Client: The target is a bacterial PTS EIIA type-2 domain-containing protein: MQVCDILTAHQVSVASEQEGVVRSKADALRRLAALLATGQQGVKSEDIERVLAERERLQSTGVGSGVAIPHGAMEGVERLIGAVLLCPKPIDFDAIDGAPVSILVAVIGPKRATGEHLKTLARISRLLRDETFRRRLLGASTGRAAFELIAAEEGRSVS

The starting minibinder is: MSEEENLKRYEELKKKVEERLKTMSPYDKAIAKILFRVYEEGFREVVSDPEAFEKLLKEYLDVT

Predicted complex (target, then binder):
Amino acid sequence: MQVCDILTAHQVSVASEQEGVVRSKADALRRLAALLATGQQGVKSEDIERVLAERERLQSTGVGSGVAIPHGAMEGVERLIGAVLLCPKPIDFDAIDGAPVSILVAVIGPKRATGEHLKTLARISRLLRDETFRRRLLGASTGRAAFELIAAEEGRSVS
Amino acid sequence: MSEEENLKRYEELKKKVEERLKTMSPYDKAIAKILFRVYEEGFREVVSDPEAFEKLLKEYLDVT
Repeated sequence: MQVCDILTAHQVSVASEQEGVVRSKADALRRLAALLATGQQGVKSEDIERVLAERERLQSTGVGSGVAIPHGAMEGVERLIGAVLLCPKPIDFDAIDGAPVSILVAVIGPKRATGEHLKTLARISRLLRDETFRRRLLGASTGRAAFELIAAEEGRSVS
Repeated sequence: MSEEENLKRYEELKKKVEERLKTMSPYDKAIAKILFRVYEEGFREVVSDPEAFEKLLKEYLDVT
């Protein structure tokens, strides 16, 4: 399962000055939860936010190099869903390297899909390991442009 | 498989993961810790294949 398979352009957002900068770790999780809830029936943004926050309290998902991967498993979700939040103005996220975070990729999955969840998180980490790709992604002006960059990087044909 | 056998396999995997972490970059180490926690949660609910987890680490984190 590729990263772009759990996303649509509606789950990718750039928090520019015009769109409203993300102000805190809590704000980031709330916005990611709203993106994850988009188009989902029976899954409330507030419940997703709680799941993300509960996991984040155990240990920060800020893995370094400006990247965070908030995640969790919850009832009522039948498939892995994802969201991307890009912060041109980086935020404090308690990352392991002490650096602020500018790229957040969140994943919520069913409690019984551990293998798919692991594989998806691993693919996200591989994608964002590349500094050149991170710079390109942060250069996107819209969520749609960022989504297209992710899909292209994963070898999706564009005609 | 008995609970005791599963616990032994889990502890063996945990030791292997801890040893692999020593040679990982900070980024890869943080990722591996996230992946292992997700694996642990699944293991306690359903018996999981430790060799599959090792393969996932090697394939995606590629730290020799």

Consultant: Every structure and effect here comes from a prediction model, with no binding measured.

Client: What happens with L35V and Y60Q in the binder?

Consultant: Predicted affinity decreases sharply. In the start, L35 on helix 2 lies against the target's L118, L121 and A122, while Y60 on helix 3 covers target A122 and hydrogen-bonds to R123. Smaller side chains may leave that surface poorly covered, but the model cannot place this binder reliably.

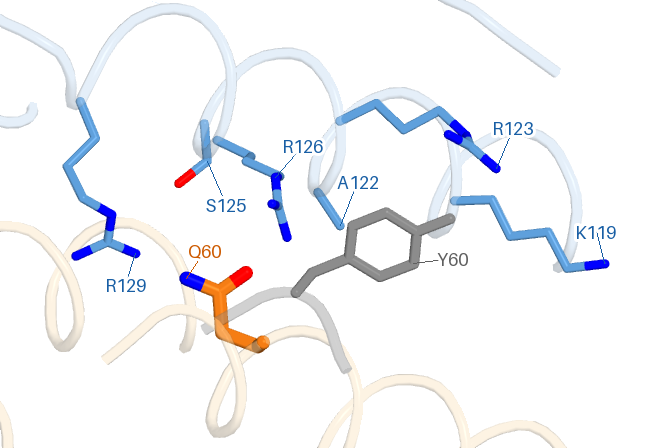
Y60Q near target A122 and R123, with the old side chain gray, the new one orange and target residues blue. In every panel, a dashed line is a polar contact in that particular model; a bond that most other predictions lack is treated as absent in the text.

Client: And I31K with L35V?

Consultant: This comes out far behind the start in the prediction, with no dependable pose. I31 normally rests on the target's V63 and S125. Lysine would bring a charge into a largely nonpolar contact, though the shortened residue 35 could also be responsible.

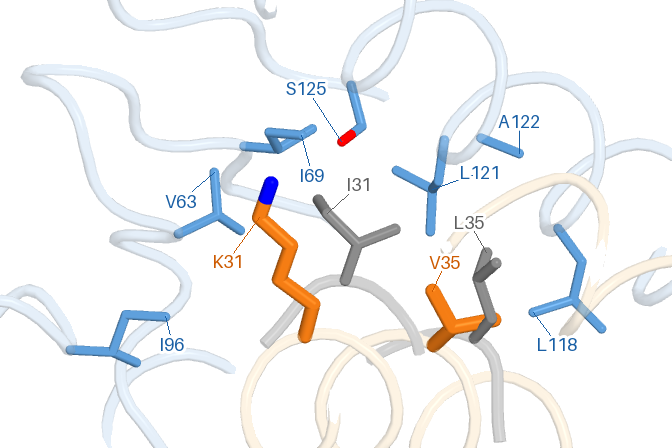
I31K and L35V with target V63, L118, L121 and S125.

Client: What about Y27P, I34G, R37I and Y60W?

Consultant: Together they are predicted to impair binding, and the pose is uncertain. Y27 had touched target V63, S125 and R129, hydrogen-bonding to the S125 backbone, and I34 had met target T61 and H71. Proline and glycine give up those side chains and can destabilize a helix, possibly masking whatever the other changes do.

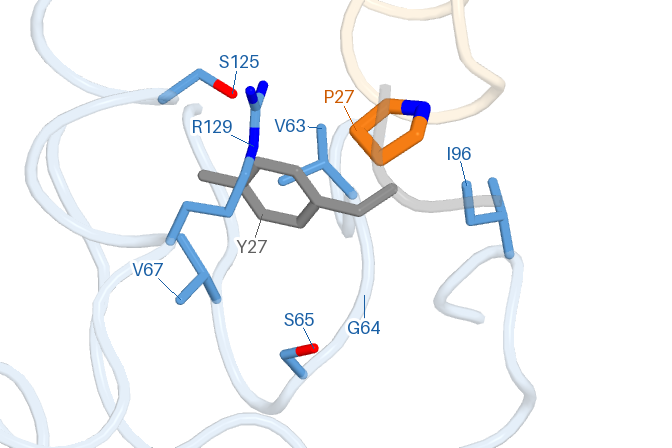
Y27P near target V63, S125 and R129.

Client: How do Y27V and Y60I fare?

Consultant: Predicted affinity decreases. V27 only grazes the target and loses tyrosine's hydrogen bond. I60 keeps target A122 and makes a backbone hydrogen bond to R129, but the bonds to target R123 and, from binder E59, to R126 disappear. Both replacements probably lack the rings' reach.

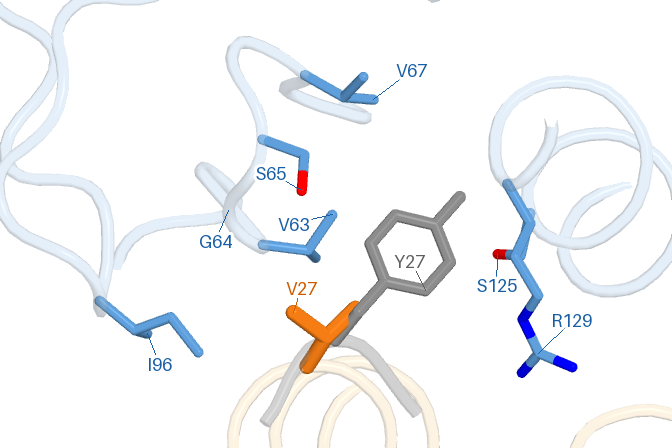
Y27V near target V63, S65 and I96.

Client: Suppose we combine Y27L, D28E, I34W and G42S?

Consultant: That is predicted to impair binding severely, with no trustworthy placement. Y27's hydroxyl goes, the D28 salt bridge to target R129 would have to accommodate a longer side chain, and tryptophan may crowd target T61 and H71. G42 had only brushed target T114. No single change can be blamed.

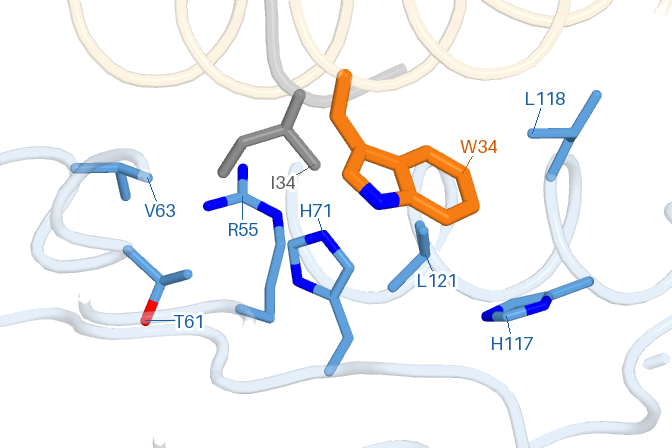
I34W near target T61 and H71.

Client: And Y27V with V38Y?

Consultant: The pair falls far behind in the prediction. V38 had fitted against the target's H117 and L118, where tyrosine may be too bulky. With Y27 also replaced and the pose unresolved, that remains an inference.

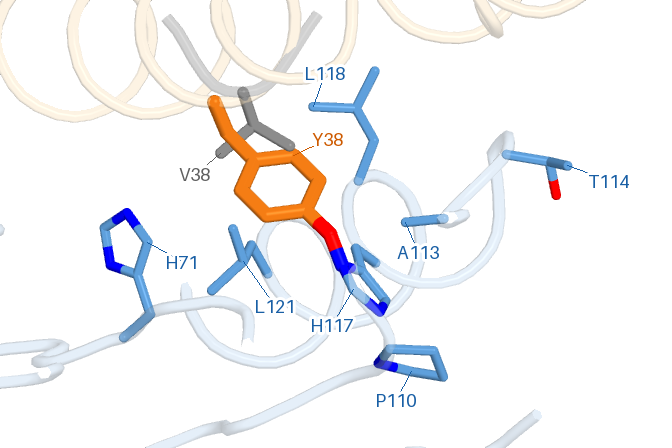
V38Y near target H117 and L118.

Client: What do A30P and I31T do?

Consultant: Predicted affinity decreases steeply, and no reliable pose emerges. Both original residues touch target V63, with A30 also reaching I96. Proline may distort helix 2, while threonine offers less nonpolar surface than isoleucine.

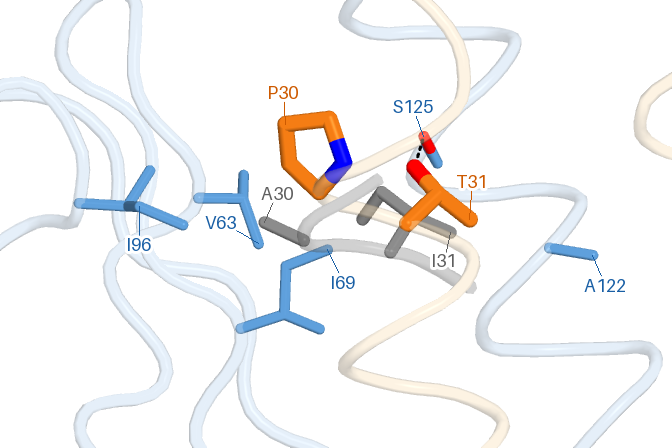
A30P and I31T with target V63, I96 and S125.

Client: How about L56V and Y60H?

Consultant: Predicted affinity is essentially unchanged, so the start remains the running best. V56 only skims target L118, K119 and A122, which leucine sat firmly against, and H60 makes only light contact. These thinner contacts do not explain the tie.

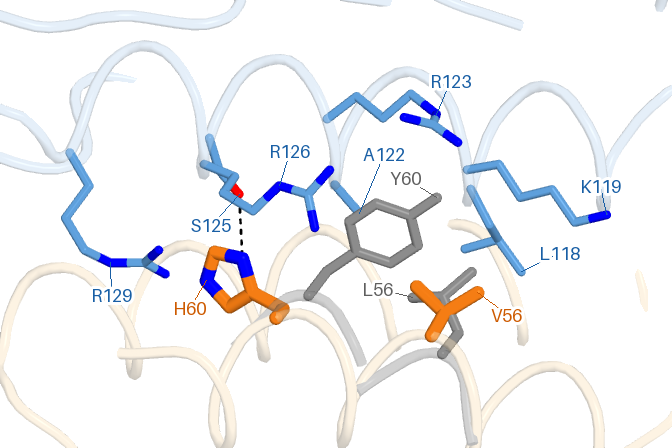
L56V and Y60H with target L118, A122 and R126.

Client: What about K33R and V47T?

Consultant: This comes out ahead in the prediction and becomes the running best. Residue 33 has no stable target contact before or after. In a binder loop, however, T47 hydrogen-bonds to target T114, where valine had no lasting contact. Adding a hydroxyl at similar size is the likelier explanation.

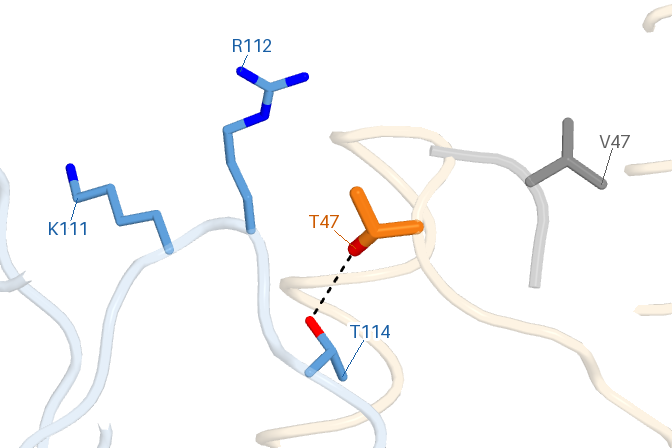
V47T near target R112 and T114, with the old binder laid onto the new pose.

Client: On that design, what do P26L and Y60W do?

Consultant: Predicted affinity increases greatly, and both are carried forward. P26 hardly reached the target, whereas leucine settles against its I96 and D97. W60 lies on target A122 and R126 and hydrogen-bonds to S125, trading away tyrosine's backbone bond to R129. Binder Y27 gains a bond to the R129 backbone, although L35 loses target L121 and A122. Either larger side chain could account for the gain.

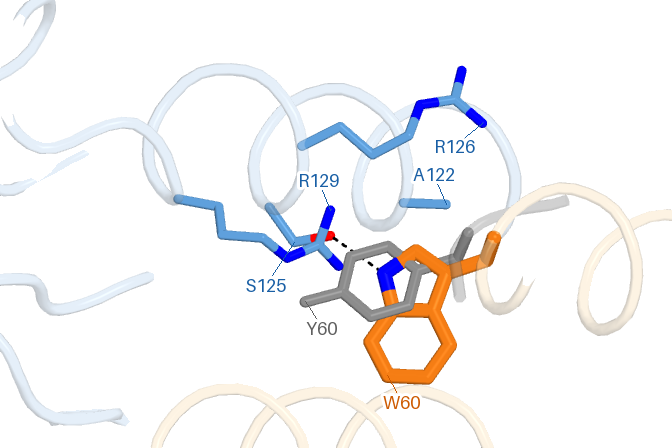
Y60W with target A122, S125 and R126.

Client: And Y27F with E45M?

Consultant: They are predicted to impair binding heavily against the running best. F27 keeps the ring contacts and adds target L128, but without a hydroxyl it loses the hydrogen bonds to the S125 and R129 backbone. M45 gives up a salt bridge to target R112, and binder T47 loses its bond to T114.

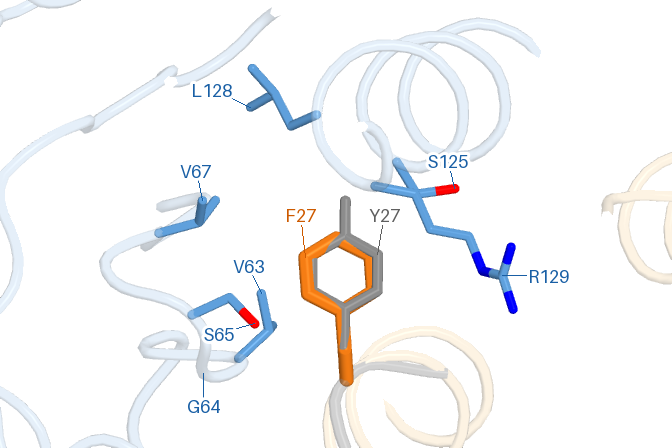
Y27F near target S125, L128 and R129.

Client: What about I34V and V63A, both in the binder?

Consultant: The design comes out behind in the prediction. V34 still meets target H71 and adds I69, while A63 still touches target R126. Smaller side chains may fill the space less well, but the contacts give no clear reason.

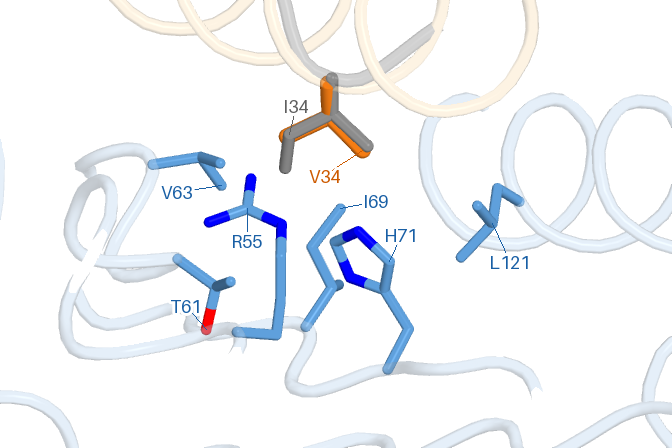
I34V near target I69 and H71.

Client: How do the binder changes R37M, E45Q, V63Q and T64L fare?

Consultant: They are predicted to improve binding, giving a new running best. R37 had put a positive charge beside target R55. Neutral methionine lies along R55, L58 and Q59, plausibly relieving repulsion. Q63 adds a hydrogen bond to target R126, and L64 gains contact with target R129. Q45 loses the salt bridge to R112, a loss this combination evidently tolerates.

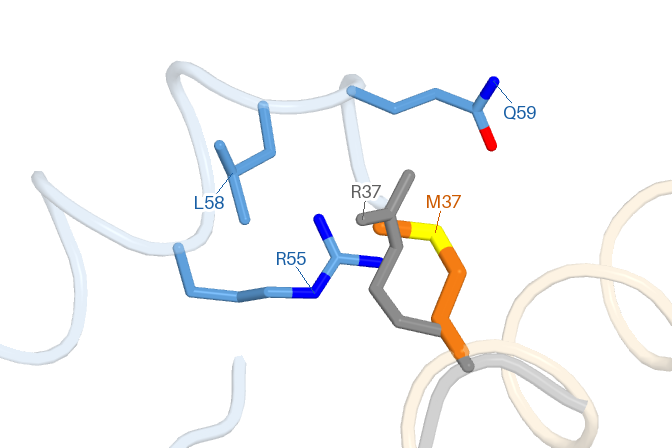
R37M with target R55, L58 and Q59.

Client: And I31V with Y39Q?

Consultant: Predicted affinity decreases. V31 retains target V63 and S125, Q39 retains target L118, and binder S48 gains contact with T114. With those partners preserved, reduced nonpolar surface is only a possible cause.

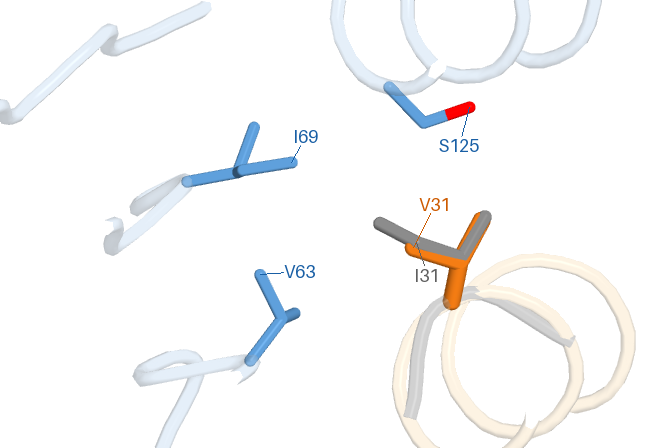
I31V near target V63 and S125.

Client: What happens with Y27F and Q45K?

Consultant: This lands far behind the running best in the prediction. F27 again cannot hydrogen-bond to the target backbone. Q45 had no stable contact, but lysine puts a positive charge near target K111, probably adding repulsion. Binder T47 also loses contact with R112.

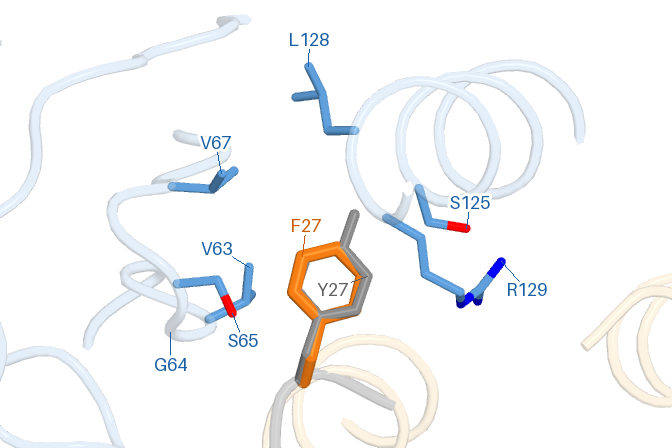
Y27F with target V67, S125 and R129.

Client: And Y27F with S48G?

Consultant: That is predicted to impair binding. Binder loop residue 48 only brushes target T114 as either serine or glycine. The two hydrogen bonds lost at 27 are therefore the likelier cause, although glycine could loosen the loop.

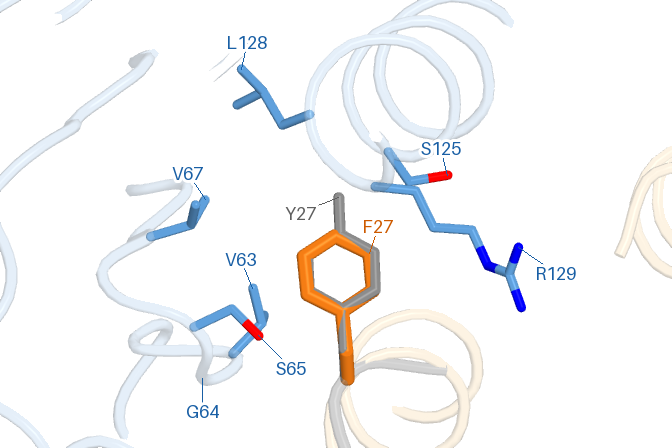
Y27F near target V63, S125 and R129.

Client: What about L26P, M37R, T47V and L64T?

Consultant: Predicted affinity decreases markedly with these returns to starting residues. P26 loses the firm contact with target I96 and D97, R37 again faces target R55, and V47 loses R112 and the T114 bond. T64 gains a backbone hydrogen bond to target R129, apparently too little to compensate. This supports the four earlier changes as a group.

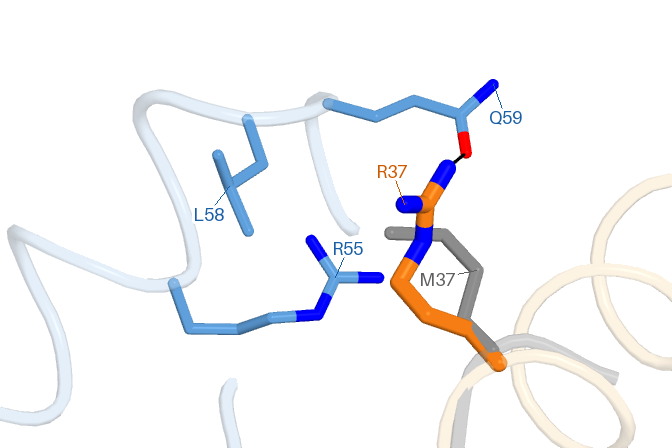
M37R with target R55, L58 and Q59.

Client: How do Y27F and Y39Q do together?

Consultant: They come out behind in the prediction. Q39 still touches target L118, while F27 again lacks the bonds to the S125 and R129 backbone. Every design with Y27F falls behind, which points to the hydroxyl, though it is never the only change.

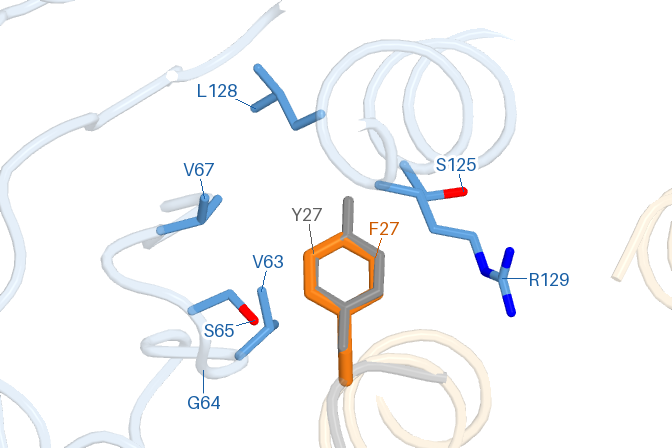
Y27F near target S125, L128 and R129.

Client: And Y27L with V38D?

Consultant: These are predicted to impair binding drastically, leaving no credible pose. Leucine lacks both tyrosine's ring and its hydroxyl. Aspartate would put a charge where valine met target L118, likely a costly place to shed water.

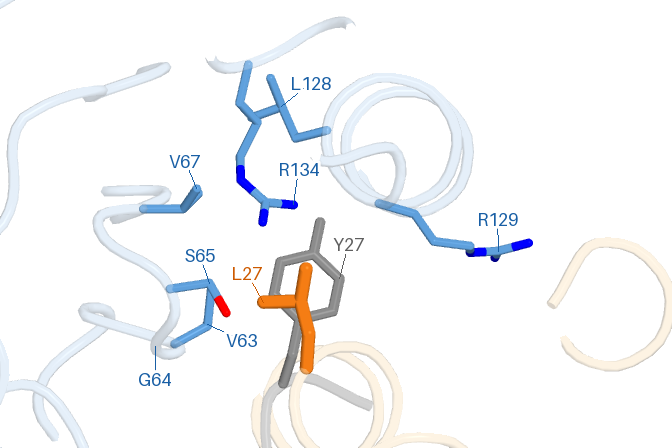
Y27L near target V63, V67 and R129.

Client: Which design is best overall?

Consultant: The one carrying P26L, K33R, R37M, E45Q, V47T, Y60W, V63Q and T64L. It comes out far ahead of the start in the prediction, with a confidently modelled interface: MSEEENLKRYEELKKKVEERLKTMSLYDKAIARILFMVYEEGFRQVTSDPEAFEKLLKEWLDQL

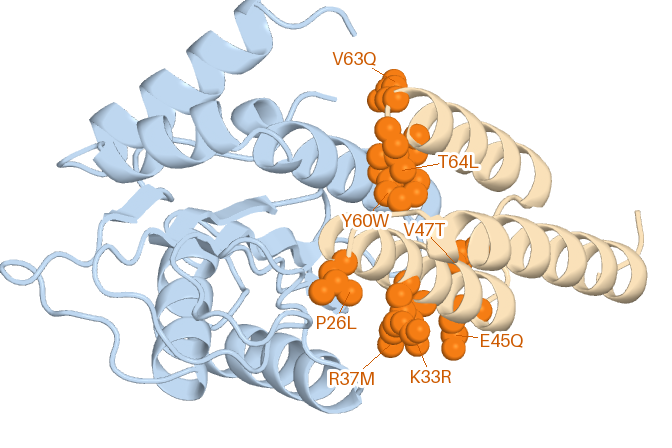
The final complex, with the target pale blue, the binder pale orange and side chains that differ from the start as orange spheres.

Client: What does this target want from a binder?

Consultant: The predictions favor tyrosine at binder position 27, its ring against target V63 and V67 and its hydroxyl bonding to the S125 and R129 backbone, with D28 pairing with R129. They favor a nonpolar face on helix 2: L26, A30 and I31 over target I96 and V63, I34 at target H71, and L35 and V38 at target L118, joined there by binder Y39, F53 and L56.

Around that core, the favored combinations have neutral M37 beside target R55, T47's hydroxyl at T114, W60 bonding to S125, Q63 bonding to R126 and L64 against R129. Since changes came in groups, individual credit is uncertain. The predictions argue against replacing Y27, putting charges or much bulkier residues in the nonpolar face, placing proline or glycine within helix 2, and setting positive charges beside target R55 or K111.